# Designing a Minibinder for a MarR-Type Domain

An arginine stands beside a hydrophobic patch on the target, an HTH marR-type domain-containing protein from Sneathiella sp. The starting design, an 83-residue minibinder, faces this site with its first and third helices. All structures and binding outcomes here are computed predictions, and none comes from an assay.

Target: MKKQKLILSNFIPYRVSRLDNEISAVFLRMYEPVFKLSVPQWRMLAATHQLQPTTVSGLTQYSAMEKMTVARAITDLERGGLVNRWVDETDRRRTLIKLTGDGEKIYEKISELGLQFEEELLSVLTEEEVKTFNDITSRLVDKIALMRNGSSAIFAQPK

Starting design: MSLLREMRRLYEEAKEVVIRAFESGEADEETRRRGRELAERAEEVAREFRRRGPGASEEDRDEFEDAYEDFLFIYFVYRVFLQ

A model of the two together, with the target as the first chain:
């Protein structure tokens, strides 16, 4: 078996992290001057739109973001009038979250911008390359889920 | 007026155009024309800067390119919202 040195620019986890940072920074420069939302706030606005009615825990699991970051972003969105929170009448241990009318309006405008941004970003790729990218990223996410459950050989107990 | 200051001014004007369009829900033809005029002017300013206008240092070039990028990003928002 060939020994490898870690070369950071070839290390897939680093490449993914850097790509996310680059994309997020550019998109932020488009919506922040108009709507005054941070990256976490936009992400939670979008995730709430997708999952509503939802909870901080539901948003955390969906986004794979750090829970306190999610909670702070939701508090900021509520302060800005973009989400509402209320106690679940069927389970009073839960607080539910939903977009306000203003939240929906802002989500619609930023999502419209996001779709045009994505189209421009992906213009350097073929349709097959985009499909392959989606397939590959999904398979890697599934593998991480298996590793968390101890199903991967890397976590197998020695005999 | 320095080219950097002019580019920053163009950015602020373009941002105002976009914000007004969002707040009103649509933009009239005069507003659309204003946005196009701002983009033409920004391109002129960028061409002039790149011709070695003020004998820029590396720091000054970075600062100008950053300001021009800000304009280009807000202009992309303009095109999406106002077409």
């Amino acid at each position: 078996m060939k020994k490898q040195k870690l070369i950071l620019s070839n290390f897939i986890p680093y490449r993914v992290s850097r790509l996310d940072n680059e994309i997020s920074a550019v998109f932020l420069r488009m919506y922040e001057p108009v709507f005054k939302l941070s990256v976490p706030q936009w992400r939670m606005l979008a995730a709430t739109h997708q999952l509503q009615p939802t909870t901080v825990s539901g948003l955390t699991q969906y986004s794979a973001m750090e829970k306190m970051t999610v909670a702070r972003a939701i508090t900021d969105l509520e302060r800005g009038g973009l989400v509402n929170r209320w106690v679940d009448e069927t389970d009073r241990r839960r607080t539910l979250i939903k977009l306000t009318g203003d939240g929906e309006k802002i989500y619609e405008k930023i999502s419209e911008l996001g779709l045009q941004f994505e189209e421009e970003l992906l213009s350097v790729l073929t349709e097959e390359e985009v499909k392959t990218f989606n397939d590959i990223t999904s398979r890697l996410v599934d593998k991480i889920a298996l590793m968390r459950n101890g199903s991967s050989a890397i976590f197998a107990q020695p005999k | 007026m320095s080219l950097l200051r002019e580019m920053r001014r163009l950015y602020e004007e373009a941002k105002e155009v976009v914000i007004r369009a969002f707040e009103s829900g649509e933009a009239d033809e005069e507003t659309r024309r204003r946005g196009r005029e701002l983009a033409e002017r920004a391109e002129e300013v960028a061409r002039e800067f790149r011709r070695r206008g003020p004998g820029a240092s590396e720091e000054d070039r970075d600062e100008f390119e950053d300001a021009y990028e800000d304009f280009l990003f807000i202009y992309f928002v303009y095109r999406v919202f106002l077409q």

Substitutions are always in the binder, and target residues are labelled as such. Each round modifies the current lead, the best design so far.

## Helix 3 and the target's arginine

Round 1. In helix 3, D70 forms a salt bridge with target R29, while F73, F76 and V80 cover a strip including target M30 and L113. What follows from D to E at position 70, F to W at 73, F to M at 76 and V to A at 80?

Prediction: The variant is far less likely to bind, by the model. No reliable pose emerges, so contacts cannot identify the cause.

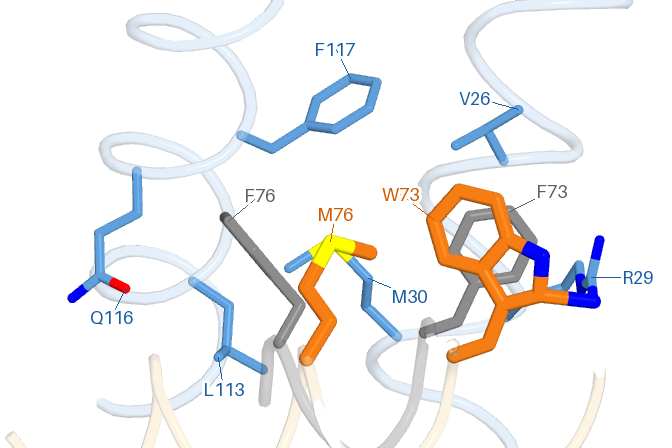
F to W at 73 and F to M at 76, with old side chains gray, new ones orange, and target residues, including M30 and F117, blue. Each close-up shows one of several predicted models, with close polar atoms joined by dashes; the discussion ignores those that don't recur across predictions.

Round 2. In helix 1, F22 rests against target F35 and K109. D66 and E69 pair with target R29, and R79 has no lasting contact. What about F to W at position 22, D to Y at 66, E to D at 69 and R to K at 79?

Prediction: Superior by the score, this becomes the current lead. W22 additionally reaches target V34, K105 and I106, while Y66 lies against target R29 and D69 only grazes it. The larger indole ring may help, though its effect is not isolated.

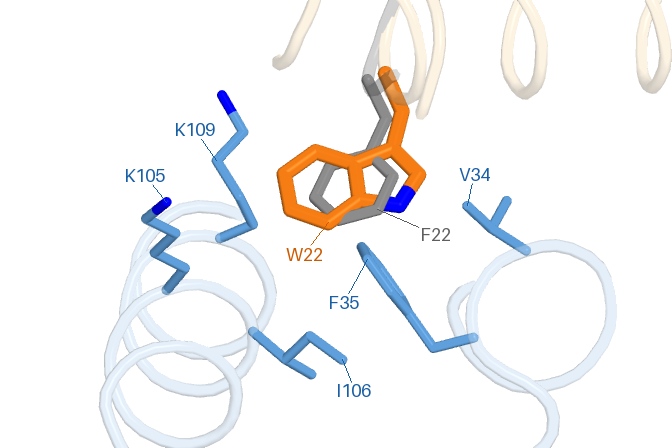
F to W at 22, among target V34, F35, K105, I106 and K109.

Round 3. With D69 only grazing target R29, what does D to V at position 69 do?

Prediction: It is predicted to stabilize the complex and is carried forward. V69 settles against target V26 and R29, and binder L72 gains target M30 and E120, although I19 and F73 lose contacts. Nonpolar packing seems more useful here than a poorly engaged charge.

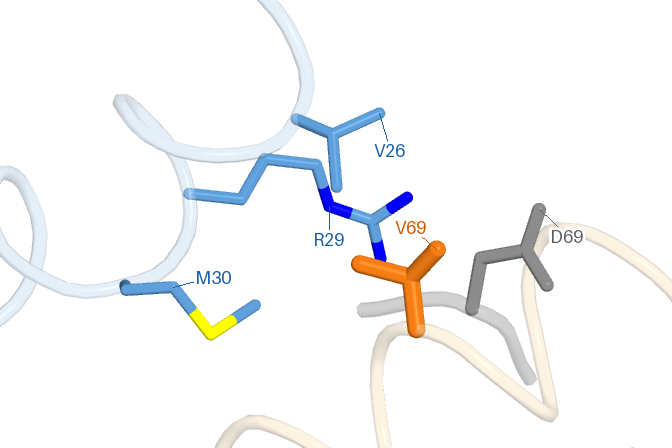
D to V at 69, beside target V26, R29 and M30.

Round 4. Y66 lies against target R29. How does Y to D at position 66 fare?

Prediction: It is far inferior by the score and is dropped. D66 scarcely reaches target R29, and V69 loses target V26 and R29, suggesting that tyrosine supports the neighbouring packing in this design.

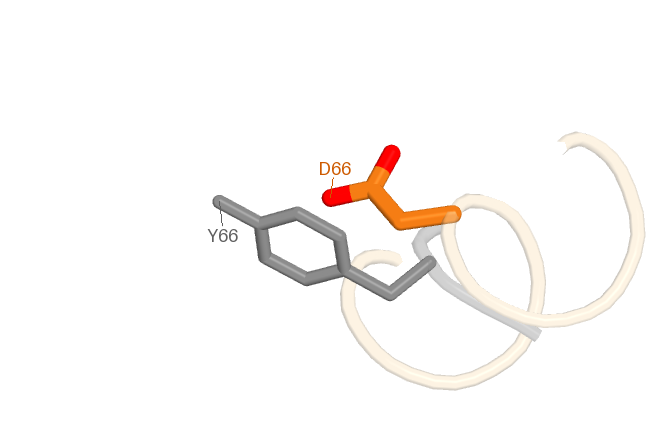
Y to D at 66, with the old binder laid onto the new pose and no target residue near enough to draw.

## The hydrophobic patch and its borders

Round 5. Y66 touches target R29, Y75 has no lasting contact, F76 covers target M30, Q116 and F117, and V77 brushes target M30 and L113. What comes of Y to D at position 66, Y to K at 75, F to L at 76 and V to G at 77?

Prediction: Binding is more likely, by the model, and all four substitutions enter the current lead. K75 forms a salt bridge with target E120, L76 keeps the old ring's partners, and G77 skims target L113. D66 now pairs with target R29, so the effect of that substitution apparently depends on its companions.

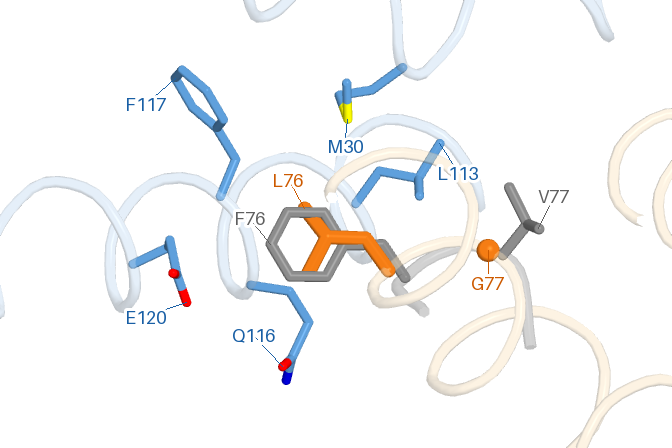
F to L at 76 and V to G at 77, near target M30, L113, Q116 and F117.

Round 6. W22 and F81 both contact target V34, F35 and K109, L76 covers target M30, and V80 meets target E112 and L113. What happens with W to N at position 22, L to M at 76, V to T at 80 and F to L at 81?

Prediction: The set is predicted to destabilize the complex greatly. N22 hydrogen-bonds to target K109 but gives up target F35, K105 and I106. L81 loses target V34 and L113, and K75 loses its salt bridge. Hydrogen bonding probably cannot repay so much lost aromatic packing.

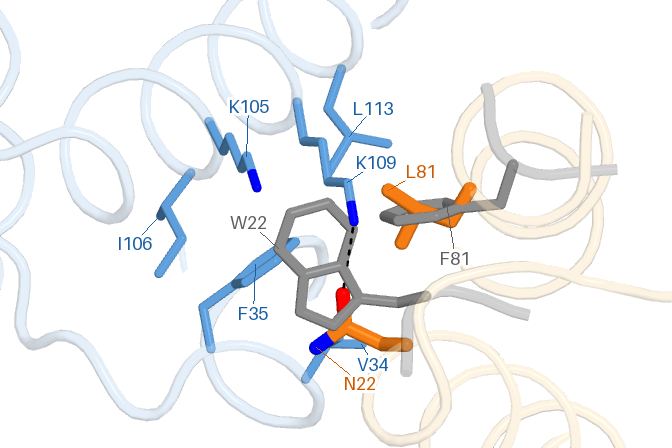
W to N at 22 and F to L at 81, around target V34, F35 and K109.

Round 7. F73 sits on target M30, P33 and V34. What does adding a hydroxyl, through F to Y at position 73, do?

Prediction: The result is inferior by the score. Y73 keeps target M30 and P33 but loses target V34, perhaps because a polar group fits this nonpolar surface poorly.

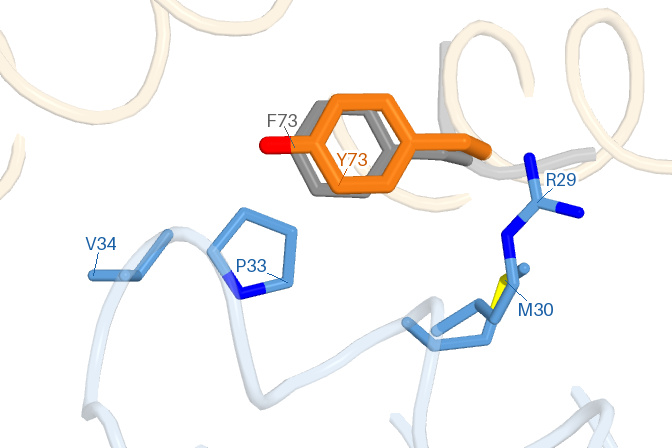
F to Y at 73, beside target M30, P33 and V34.

Round 8. D70 forms a salt bridge with target R29. What is the effect of D to M at position 70?

Prediction: Binding is about equally likely, by the model, and D70 stays. M70 hardly reaches target R29, so this bridge appears dispensable, possibly because D66 also pairs with the arginine.

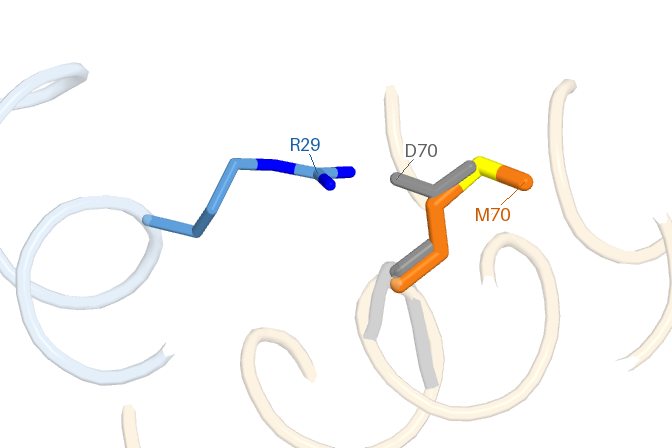
D to M at 70, beside target R29.

## Helix 1 and the target's acidic edge

Round 9. K15, in helix 1, leans on target P33. How does K to R at position 15 compare?

Prediction: The two are about level by the score, and K15 remains. Arginine makes the same contact, suggesting that either long side chain serves.

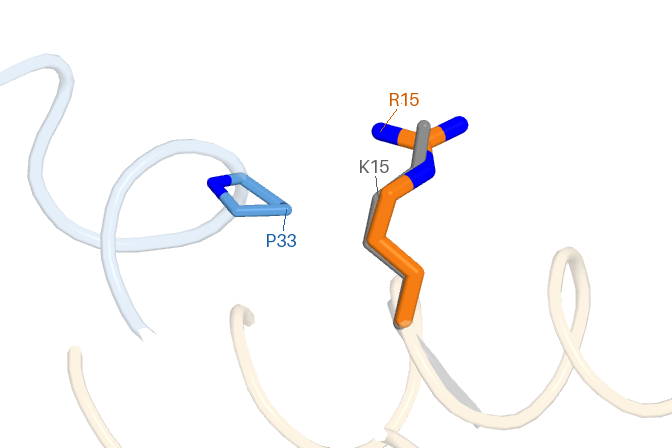
K to R at 15, beside target P33.

Round 10. One helical turn along, V18 brushes target V34. What about V to I at position 18?

Prediction: Modelled stability is essentially unchanged, so V18 stays. Despite its extra carbon, isoleucine still only brushes target V34.

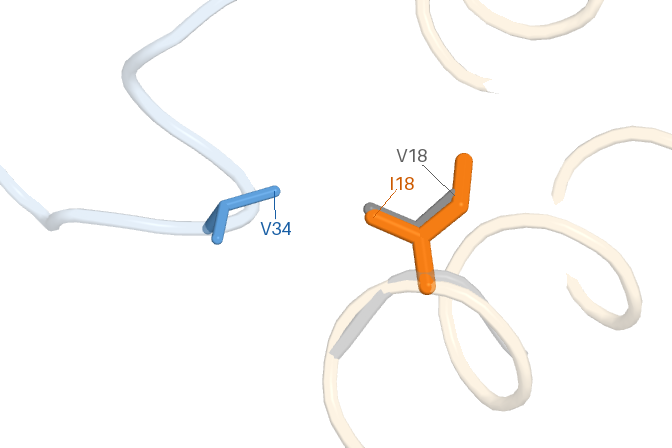
V to I at 18, beside target V34.

Round 11. On helix 3, K75 pairs with target E120. What follows from K to D at position 75?

Prediction: Binding becomes far less likely, by the model, and the binder cannot be placed reliably. The likely cause is that an attraction to target E120 becomes a repulsion.

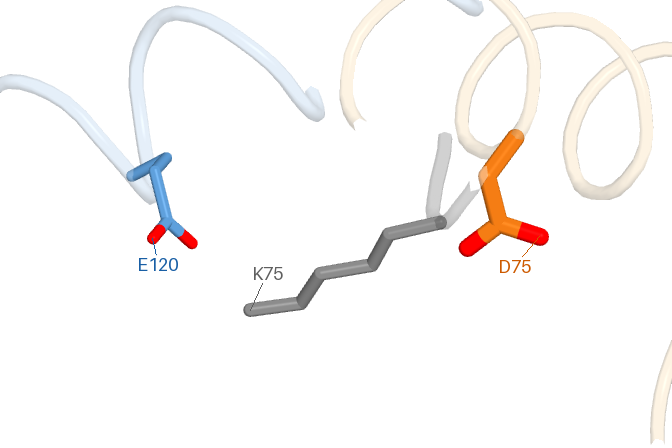
K to D at 75 near target E120, with the variant laid onto the earlier pose.

Round 12. Y11 grazes target P33, and W22 sits among target V34, F35, K105, I106 and K109. E40 in helix 2 and F64 in helix 3 lack steady partners. How do Y to F at position 11, W to F at 22, E to R at 40 and F to I at 64 fare?

Prediction: The variant is comparable by the score and is not kept. F11 rests on target P33, and F22 loses only target V34, which V18 picks up. In this company, phenylalanine seems an adequate ring at 22.

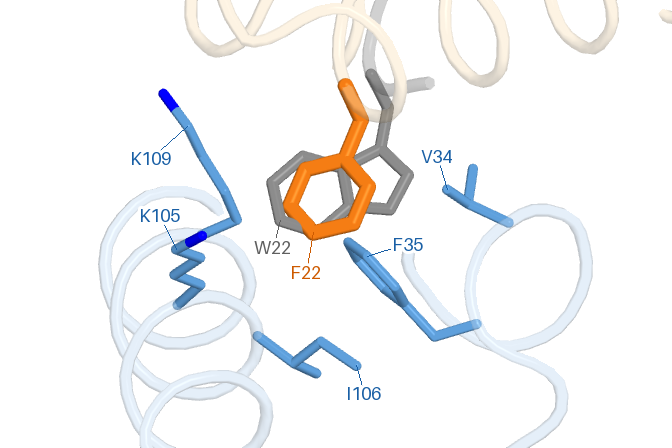
W to F at 22, among target V34, F35, K105, I106 and K109.

Round 13. Y11 and K79 lightly touch target P33 and Q116, respectively. K75 pairs with target E120, and L76 covers target M30, Q116 and F117. What about Y to F at position 11, K to E at 75, L to A at 76 and K to E at 79?

Prediction: Together they are predicted to destabilize the complex severely. The pose shifts, E75 has no steady partner, A76 trades its packing for a backbone hydrogen bond to target Q116, and E79 sits near target E112. Like charges and lost hydrophobic bulk plausibly both contribute.

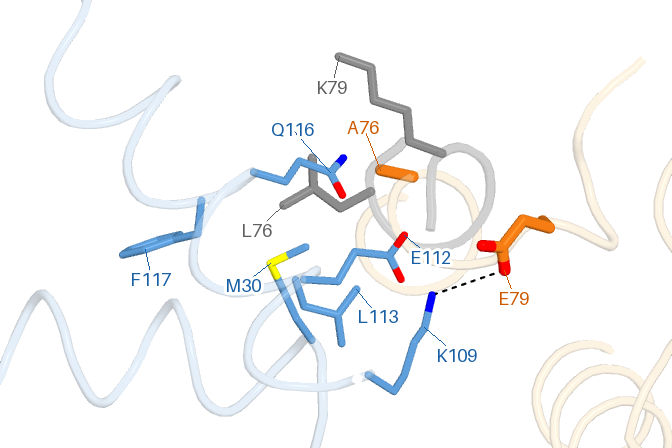
L to A at 76 and K to E at 79, near target M30, E112, Q116 and F117.

## The core and its surroundings

Round 14. W22 contacts the pocket around target F35, V69 meets target V26 and R29, F73 covers target M30, P33 and V34, and K79 grazes target Q116. What comes of W to H at position 22, V to I at 69, F to H at 73 and K to L at 79?

Prediction: The variant is far inferior by the score, with no dependable pose to inspect. Histidine may be too small and polar for these two aromatic positions, but no substitution is tested alone.

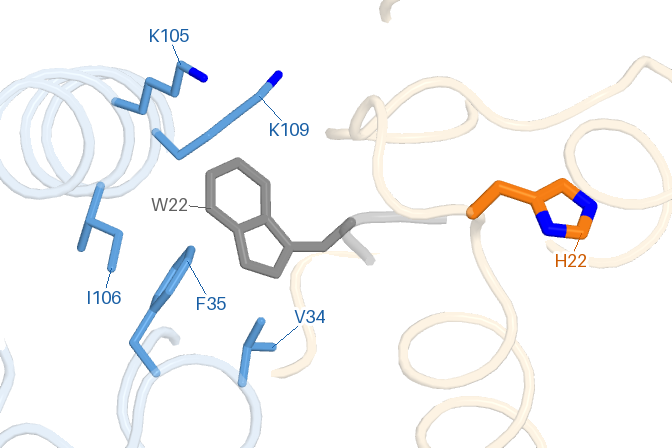
W to H at 22 near target F35, I106 and K109, with the variant laid onto the earlier pose.

Round 15. A39 and R50 in helix 2, and E63 and Y68 in helix 3, make no lasting target contact. What happens with A to V at position 39, R to E at 50, E to A at 63 and Y to F at 68?

Prediction: The model finds binding about as likely as before, and the current lead stands. The new side chains also stay off the target, which probably explains the tolerance.

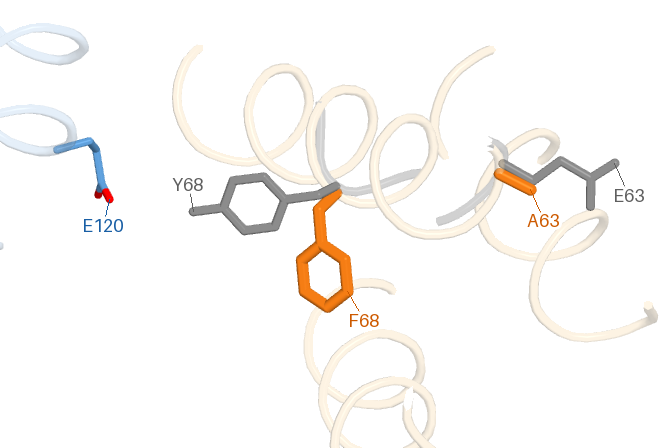
Y to F at 68 and E to A at 63, with target E120.

Round 16. I19 touches target V34, V69 meets target V26 and R29, L72 lies on target M30, F117 and E120, and K75 pairs with that glutamate. What follows from I to L at position 19, V to I at 69, L to A at 72 and K to E at 75?

Prediction: This design is far less likely to bind, by the model, and yields no trustworthy pose. Charge reversal at 75 is a suspect, given round 11, and shrinking L72 may add to the damage.

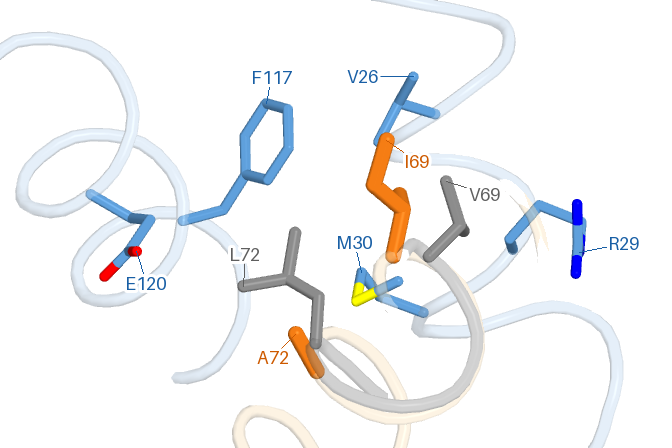
L to A at 72 and V to I at 69 near target V26, M30 and F117, with the variant laid onto the earlier pose.

## The whole interface

The best design comes from round 5 and is far superior to the start by the score. It carries the new residues W22, V69, K75, L76, G77 and K79, and its interface is predicted with confidence.

Final design: MSLLREMRRLYEEAKEVVIRAWESGEADEETRRRGRELAERAEEVAREFRRRGPGASEEDRDEFEDAYVDFLFIKLGYKVFLQ

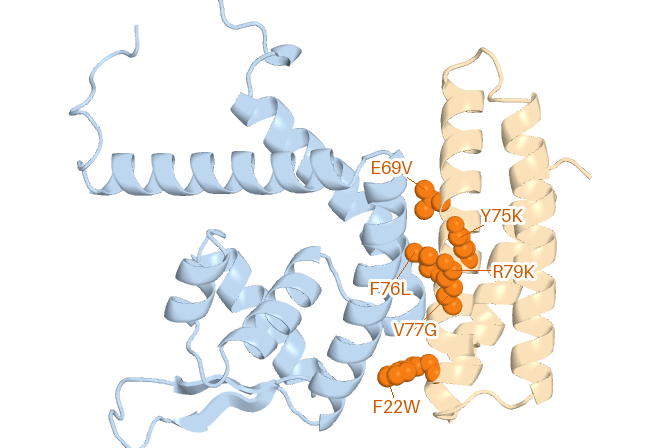
The final complex, with the target pale blue, the binder pale orange, and side chains that differ from the start as orange spheres.

The predictions favor a hydrophobic core with complementary charges at its edges. They prefer tryptophan or phenylalanine at 22 against target F35 and I106, phenylalanine at 73 over target M30 and V34, and valine at 69 beside target V26. L72, L76, V80 and F81 complete the modelled core, though none is tested alone.

At the edges, the predictions favor lysine at 75 opposite target E120. D66 and D70 pair with target R29, but the first depends on context and the second appears replaceable. The model argues against an acid at 75, a hydroxyl on the ring at 73, and combinations that strip packing from the core with smaller or more polar side chains.